# Changes to a minibinder against a viral endonuclease

Target, a viral endonuclease: MRKEEQKMWDRLKPQMQALGVKYDRVESPATAPDFPDLAYTWGRRHGFIEMKATEIDDKGRLDLRHFTPGQRRWLRNRSPGGATWLLIRVYGPEEMWLVLKGTFAFSVADRPTLLDIEPFTYLTHKGGVTAEWLRQWLLQA

Starting minibinder: MEKFKKFIIEIISEYFKEKGKSFEAKIYEEEDALIFLVYVNGRLRAIIDLEKKDLEFGFSDEQIKEKVLKVLKKA

Here is the predicted structure of the unmutated complex.
């Protein structure tokens, strides 16, 4: 697990626990390397979350090289069957989180700017993770 | 799939020619889909995501054109 993704999980875990979300952290085995970091159940919803931490480079682009073509494909291909999400933590002067549905996983395929992905971003959050913010997207299909 | 890539690019090109704009497209051929990232003035404006089964078996040329144009018009 990447150190920055562990920090993201450390922020998410207490809020998911407060909501009563059932979850599993998954370290992807060699036989399923594209499997998302987190599987969850909340009520009648099942979902999968890939977590990526990044910053904006000197040209205004998100560095998402660690979000692999295989991971992108997994999220897109499974989106008809249930909730798949790309959760991005953007480091900068202000703490920012982006939520993208797996349907739009290819929006980040080619070194995107925030403006590139804005029409395809489901939710943007500035500030720390809260249970109220998680309620806005975890139950969406 | 090359004929569908060419056909879809022609649809996109005709659309932006009518609008007086240039575009760039980046094409991802996946196992089950063709995915087009359409850029105008250096910004991603549209994602066209078409399943290969629909292209081969499900849609006429007119239906493909209608679906592509629907996405472009929303951009």
């Amino acid at each position: 697990m990447r150190k920055e993704e562990q920090k993201m999980w450390d922020r998410l875990k207490p809020q998911m626990q407060a909501l009563g979300v059932k979850y599993d952290r998954v370290e992807s085995p060699a036989t399923a390397p594209d499997f998302p970091d987190l599987a969850y159940t909340w009520g009648r919803r099942h979902g999968f979350i890939e977590m990526k931490a990044t910053e904006i480079d000197d040209k205004g682009r998100l560095d998402l090289r660690h979000f692999t073509p295989g991971q992108r494909r997994w999220l897109r291909n499974r989106s008809p069957g249930g909730a798949t999400w790309l959760l991005i933590r953007v480091y900068g002067p202000e703490e920012m989180w982006l939520v993208l549905k797996g349907t739009f996983a290819f929006s980040v395929a080619d070194r995107p700017t925030l403006l590139d992905i804005e029409p395809f971003t489901y939710l943007t959050h500035k500030g720390g993770v809260t249970a109220e913010w998680l309620r806005q997207w975890l139950l969406q299909a | 799939m090359e004929k569908f890539k060419k056909f879809i690019i022609e649809i996109i090109s005709e659309y932006f020619k009518e609008k007086g704009k240039s575009f760039e497209a980046k094409i991802y051929e996946e196992e089950d889909a063709l995915i087009f990232l359409v850029y105008v003035n250096g910004r991603l404006r549209a994602i066209i995501d078409l399943e290969k089964k629909d292209l081969e078996f499900g849609f006429s040329d007119e239906q493909i054109k209608e679906k592509v144009l629907k996405v472009l018009k929303k951009a």

All structures and outcomes described here were computed, and none has been checked by experiment.

Mutant 1. F59L was made in the starting design, at a loop position where the binder's phenylalanine had no stable contact with the target. The prediction flagged it as a possible no-op for affinity. L59 had no stable contact either, and exchanging one hydrophobic side chain for another away from the interface probably gave the target nothing to respond to. The starting design remained the current lead.

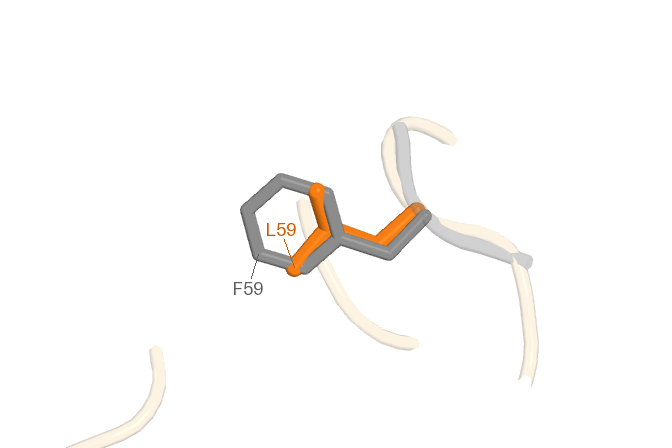
Close-up of F59L, with the old side chain in gray and the new one in orange; target residues, blue in these close-ups, are too distant to be drawn here. Throughout, dashed lines are the polar contacts of just the one model drawn; a bond that most other predictions lack is treated as absent in the text.

Mutant 2. E29D+E56L shortened an acidic side chain in the binder's first strand and replaced one in its second helix with leucine. Neither glutamate had been in steady contact with the target. Tighter binding was computed for the pair. The new residues also stayed off the target, but elsewhere binder E51 gained a salt bridge to target R76, which already paired with binder D49. The benefit may have been indirect, through a small adjustment of the binder that brought E51 into reach, and it could not be assigned to either change alone. Both were carried forward in the new lead.

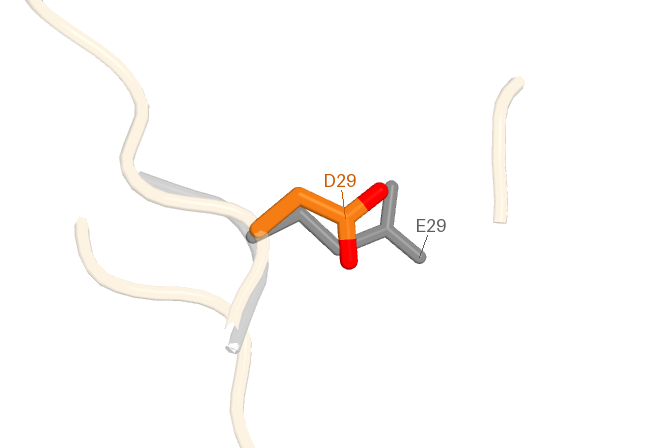
Close-up of E29D, with no target residue near enough to be drawn.

Mutant 3. R43F+L44I altered neighbors in the binder's third strand. R43 had rested against target L115, while L44 had packed against target S107, D116 and F120 and made a backbone hydrogen bond to D116. With these changes, predicted binding weakened greatly. F43 found no lasting partner, I44 only grazed target F106, and the binder shifted. Binder Y28 moved off target A109 and onto P69, and binder I47 reached F106, while binder K26 and E30 lost their packing on D110 and F106, respectively. The original pair probably helped hold this end of the strand in place, though their roles were not separated. The lead was kept.

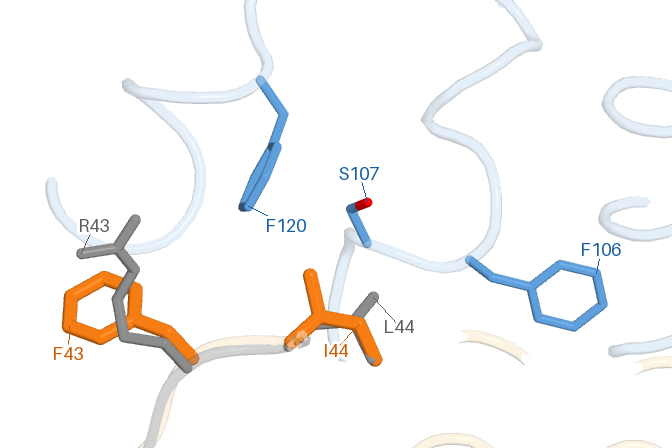
Close-up of R43F+L44I with target F106, S107 and F120, the old binder overlaid on the new pose.

Mutant 4. Y28N replaced a first-strand tyrosine that lay against target F106 and A109. Relative to the current lead, it seemed to strongly disfavor complex formation in the model. No reliable binding pose emerged, so the contacts of N28 could not be read. A small polar amide cannot cover a phenylalanine as an aromatic ring can, and losing that cover was the likely cause. Y28 was retained.

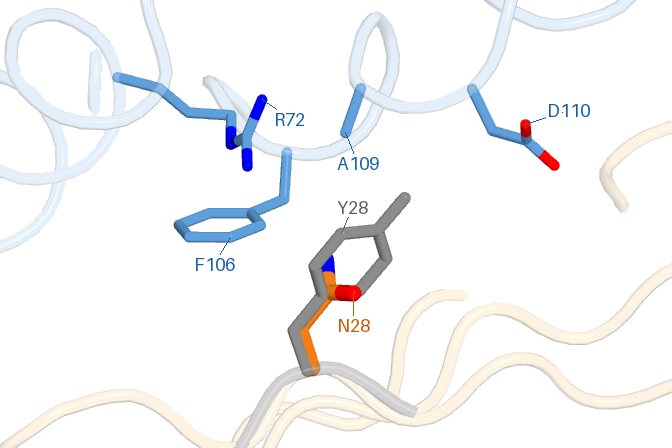
Close-up of Y28N overlaid on the lead's pose, with target R72, F106, A109 and D110.

Mutant 5. A33D put an acid in the binder's second strand, where alanine had only brushed target R76. The prediction flagged a possible large loss of affinity, and the mutant could not be placed on the target with confidence. An aspartate near an arginine might look attractive, but binder D49 and E51 already paired with R76. The position may have had too little room for a larger side chain, or the added charge may have repelled nearby binder acids. The change was dropped.

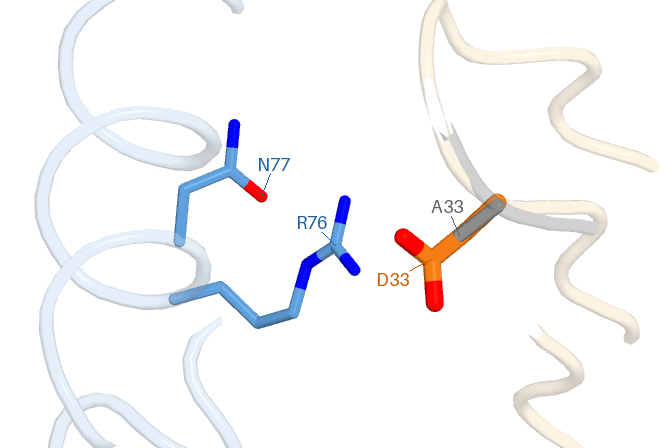
Close-up of A33D with target R76 and N77.

Mutant 6. I47L moved the branch point of a third-strand side chain that packed against target S107 and F120. The computed result was tighter binding to the target. L47 kept those partners and also reached F106, while binder L37 lost its contact with that ring. Leucine is as large and hydrophobic as isoleucine but branches farther from the backbone, which probably fitted it better among the target's phenylalanines. This mutant became the current lead.

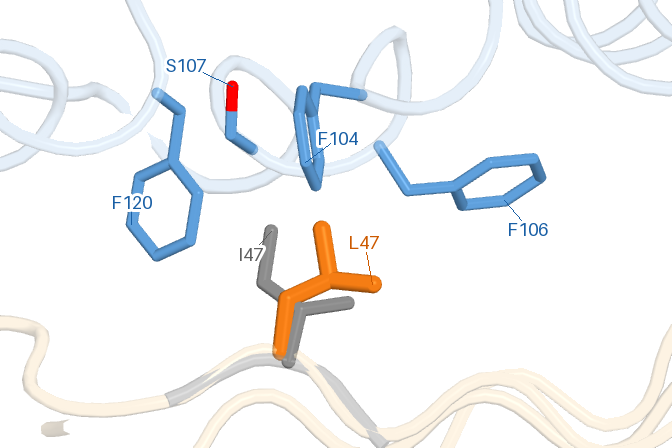
Close-up of I47L with target F104, F106, S107 and F120.

Mutant 7. R43A+L44F+A46L changed the third strand. In the current lead, R43 packed against target L115, hydrogen-bonded to its backbone and formed a salt bridge with target E118. L44 still lay against target S107, D116 and F120, with its backbone hydrogen bond to D116, and A46 lightly touched F120. With this set, modelled binding weakened sharply, and no dependable pose was found. Alanine could not supply the arginine's polar interactions, and the two bulkier residues may have crowded F120, but the cause could not be narrowed down. None of the changes was kept.

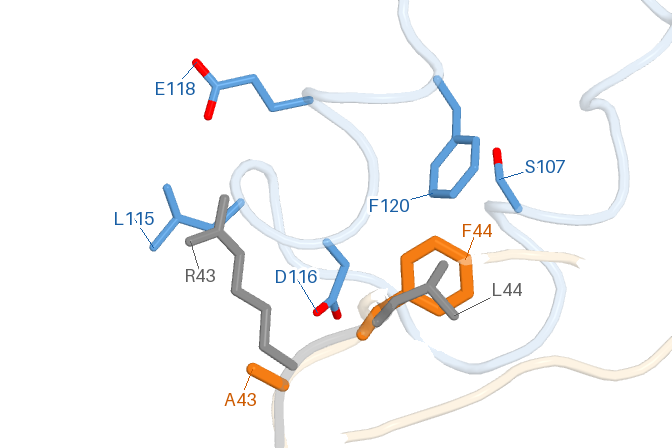
Close-up of R43A and L44F overlaid on the lead's pose, with target S107, L115, D116, E118 and F120.

Mutant 8. D32N+K53P neutralized a binder loop aspartate that hydrogen-bonded to target N77, and put proline in the second helix, where K53 had no steady target contact. Compared with the current lead, the pair seemed to leave predicted complex formation essentially unaffected. N32 only skimmed target R76 and N77, P53 stayed clear of the target, and binder R43 lost its hydrogen bond to the L115 backbone. Those hydrogen bonds apparently mattered little, unless something else offset their loss. The lead stayed as it was.

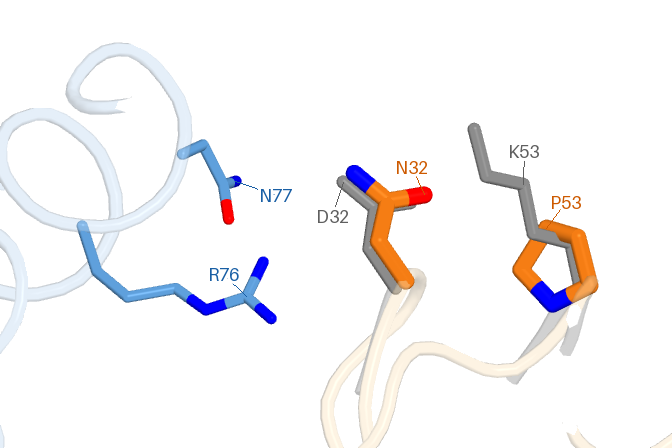
Close-up of D32N+K53P with target R76 and N77.

Mutant 9. Y28R+A46P+E51K replaced the tyrosine on target F106 and A109, the alanine at the edge of target F120, and the glutamate paired with target R76. The set was flagged for a possible large drop in predicted affinity, and it gave no credible pose. Each change was a plausible cause: R28 removed the aromatic ring, P46 could disrupt the strand's backbone hydrogen bonding, and K51 put a positive charge beside an arginine. The mutant was discarded.

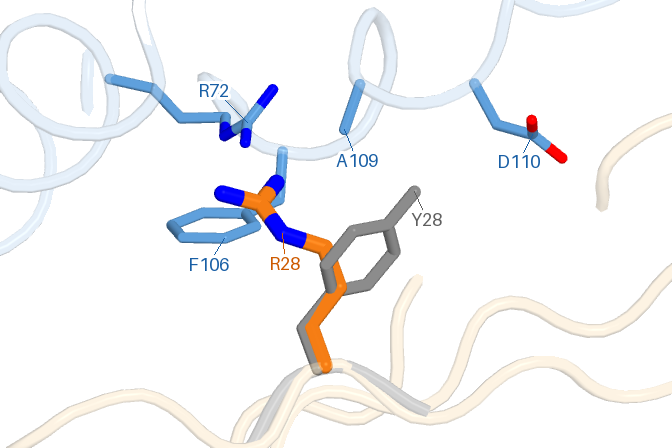
Close-up of Y28R overlaid on the lead's pose, with target R72, F106, A109 and D110.

Mutant 10. D32N+N41E+L44P changed the loop residue hydrogen-bonded to target N77, a loop asparagine with no stable target contact, and the leucine that lay against target S107, D116 and F120 and bonded to D116 through its backbone. Binding was computed to be tighter. N32 held the hydrogen bond to N77, and E41 stayed off the target. P44 packed against D116 and F120 without the backbone hydrogen bond or the S107 contact. Binder L37 now met S107 and F120, and L47 reached target F104, while binder K26 lost its packing and salt bridge with D110 and Y28 left A109. The compact proline may have let the sheet settle closer to the phenylalanines, although no mutant tested it alone. All three changes went into the new lead.

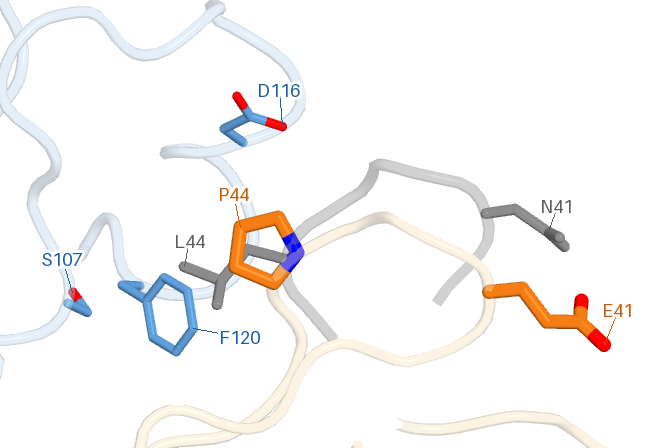
Close-up of N41E and L44P with target S107, D116 and F120.

Mutant 11. A33W+I35V+R45M enlarged the alanine beside target R76, trimmed a second-strand isoleucine that packed against target F106, and replaced a third-strand arginine that glanced off target P119 and F120. With these changes, predicted binding fell steeply, and the model settled on no trustworthy pose. Tryptophan may have been too large for position 33, in keeping with A33D, and valine may have left a gap over F106. Their effects could not be separated from that of R45M, and the lead was unchanged.

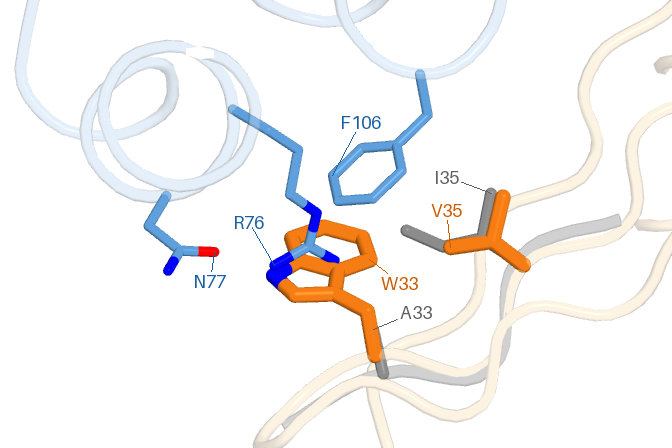
Close-up of A33W and I35V overlaid on the lead's pose, with target R76, N77 and F106.

Mutant 12. L47A cut back the binder leucine that now sat against target F104, F106 and S107. Against the current lead, it appeared to strongly disfavor formation of the modelled complex. No convincing pose remained. A methyl group probably could not fill the space between the target's rings, which pointed to position 47 as a central hydrophobic anchor. Leucine was kept.

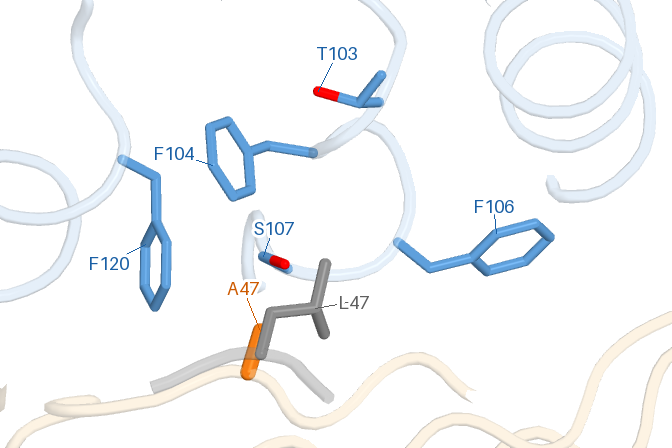
Close-up of L47A with target T103, F104, F106, S107 and F120.

Mutant 13. Y28K replaced the binder tyrosine whose remaining packing partner was target F106. The prediction flagged a possible severe affinity loss, with no well-defined pose. Lysine has a long aliphatic stem but is flexible and charged at its tip. Together with Y28N, this suggested that F106 needed a broad, flat partner here, even with the A109 contact gone. The tyrosine stayed.

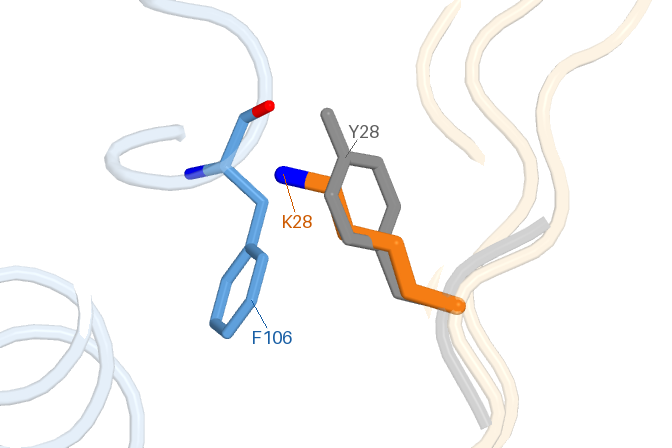
Close-up of Y28K overlaid on the lead's pose, with target F106.

Mutant 14. E30A+R45I removed a first-strand glutamate that packed against target R73 and F106 and formed a salt bridge with R73, along with the arginine at the fringe of target P119 and F120. Much weaker binding was computed, and the binder's placement became uncertain. E30A was the more obvious suspect, since alanine offers neither the charge for R73 nor the reach to F106, but R45I may also have contributed. Neither change was adopted.

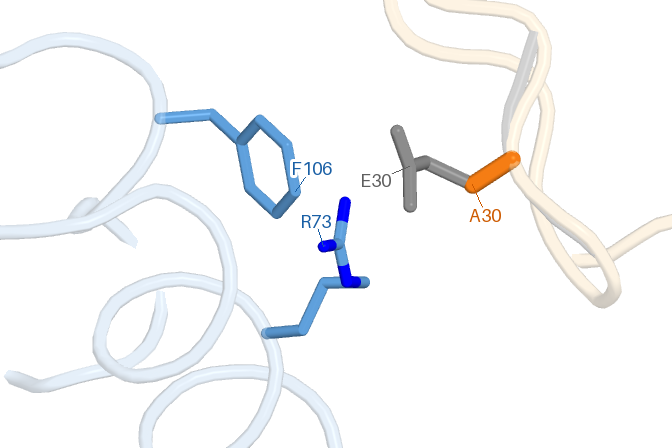
Close-up of E30A overlaid on the lead's pose, with target R73 and F106.

Mutant 15. L47F put an aromatic ring in place of the leucine against target F104, F106 and S107. With this change, predicted binding weakened greatly. F47 kept those partners and added F120, while binder N32 lost its hydrogen bond to target N77. The contacts alone did not explain so large a drop. The rigid ring may have been too bulky for the site and disturbed the fit elsewhere, so that touching more of the target brought no benefit. The lead kept L47.

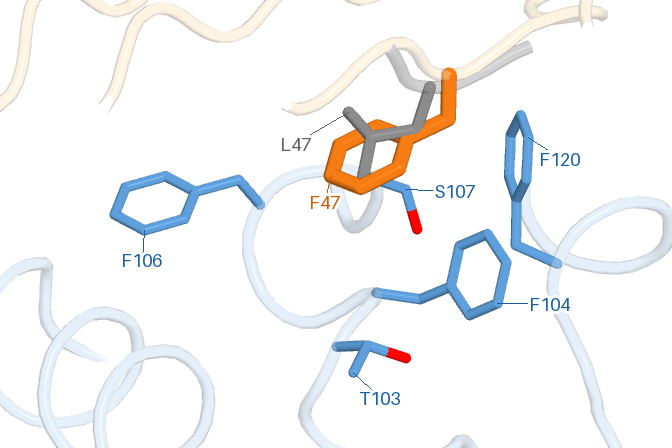
Close-up of L47F with target T103, F104, F106, S107 and F120.

Mutant 16. A33E+R45E+E51Q put acids in place of the alanine near target R76 and the arginine near target P119 and F120, and neutralized the glutamate that formed a salt bridge with R76. Relative to the current lead, the set seemed to heavily disfavor complex formation in the prediction. No pose could be assigned with confidence. Glutamine could not preserve the salt bridge, and E33 may have met the same lack of room inferred for aspartate and tryptophan. The part played by R45E was unresolved, and the set was dropped.

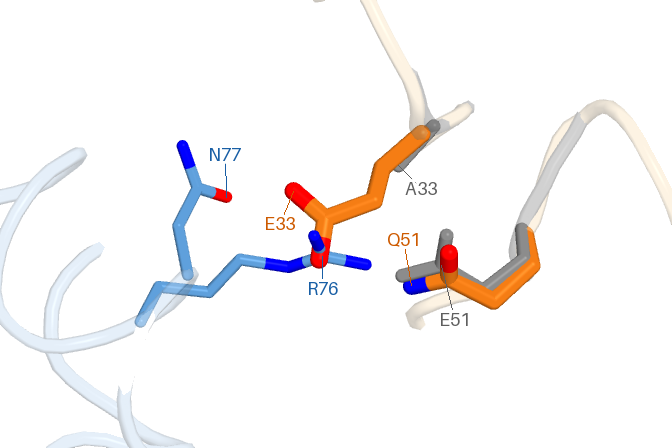
Close-up of A33E and E51Q overlaid on the lead's pose, with target R76 and N77.

Mutant 17. I35V+L47K altered the isoleucine on target F106 and the leucine on target F104, F106 and S107. The model flagged a possible major loss of affinity and produced no reliable pose. Burying a lysine's charge among phenylalanines was probably costly, and the shorter valine may have loosened the packing further. Neither change was carried forward.

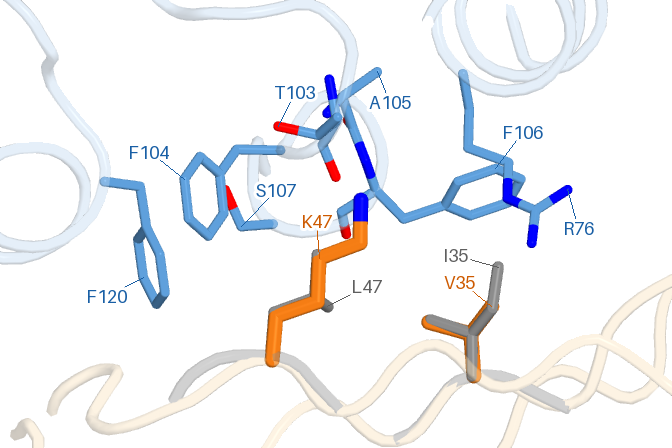
Close-up of I35V+L47K overlaid on the lead's pose, with target R76, T103, F104, A105, F106, S107 and F120.

The best design overall was mutant 10, which differed from the start by E29D+D32N+N41E+L44P+I47L+E56L. It had a confidently modelled interface and was predicted to bind far better than the starting design.

Final minibinder: MEKFKKFIIEIISEYFKEKGKSFEAKIYDEENALIFLVYVEGRPRALIDLEKKDLLFGFSDEQIKEKVLKVLKKA

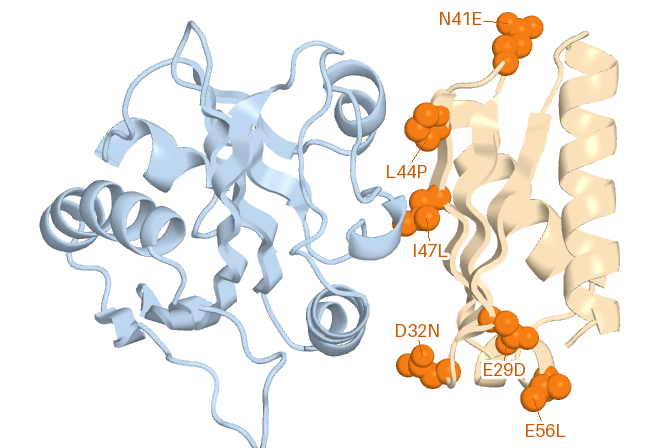
The whole final complex, with the target in pale blue, the binder in pale orange and the side chains that differ from the start as orange spheres.

The predictions favored a binder sheet that covered the target's hydrophobic patch of F104, F106 and F120 with closely fitted side chains. Binder position 47 called for a medium-sized aliphatic residue: leucine did better than isoleucine, while alanine and phenylalanine did far worse. Position 28 favored the tyrosine ring against F106 over asparagine or lysine. Binder I35 also lay on F106, L37 on S107 and F120, and P44 on D116 and F120, though none of these was tested by a single change.

Beside that patch, the predictions favored acids facing the target's arginines, with binder E30 on R73 and binder D49 and E51 on R76, while N32 hydrogen-bonded to target N77. The salt bridge from binder K26 to target D110 appeared dispensable. The changes to avoid, by these predictions, were enlarging A33, losing the ring at 28, and shrinking L47 or making it aromatic. Charge at 47, loss of the acids at 30 or 51, valine at 35 and replacement of R43 or R45 also appeared only in much poorer mutants, but always alongside other changes, so the evidence against each was less direct.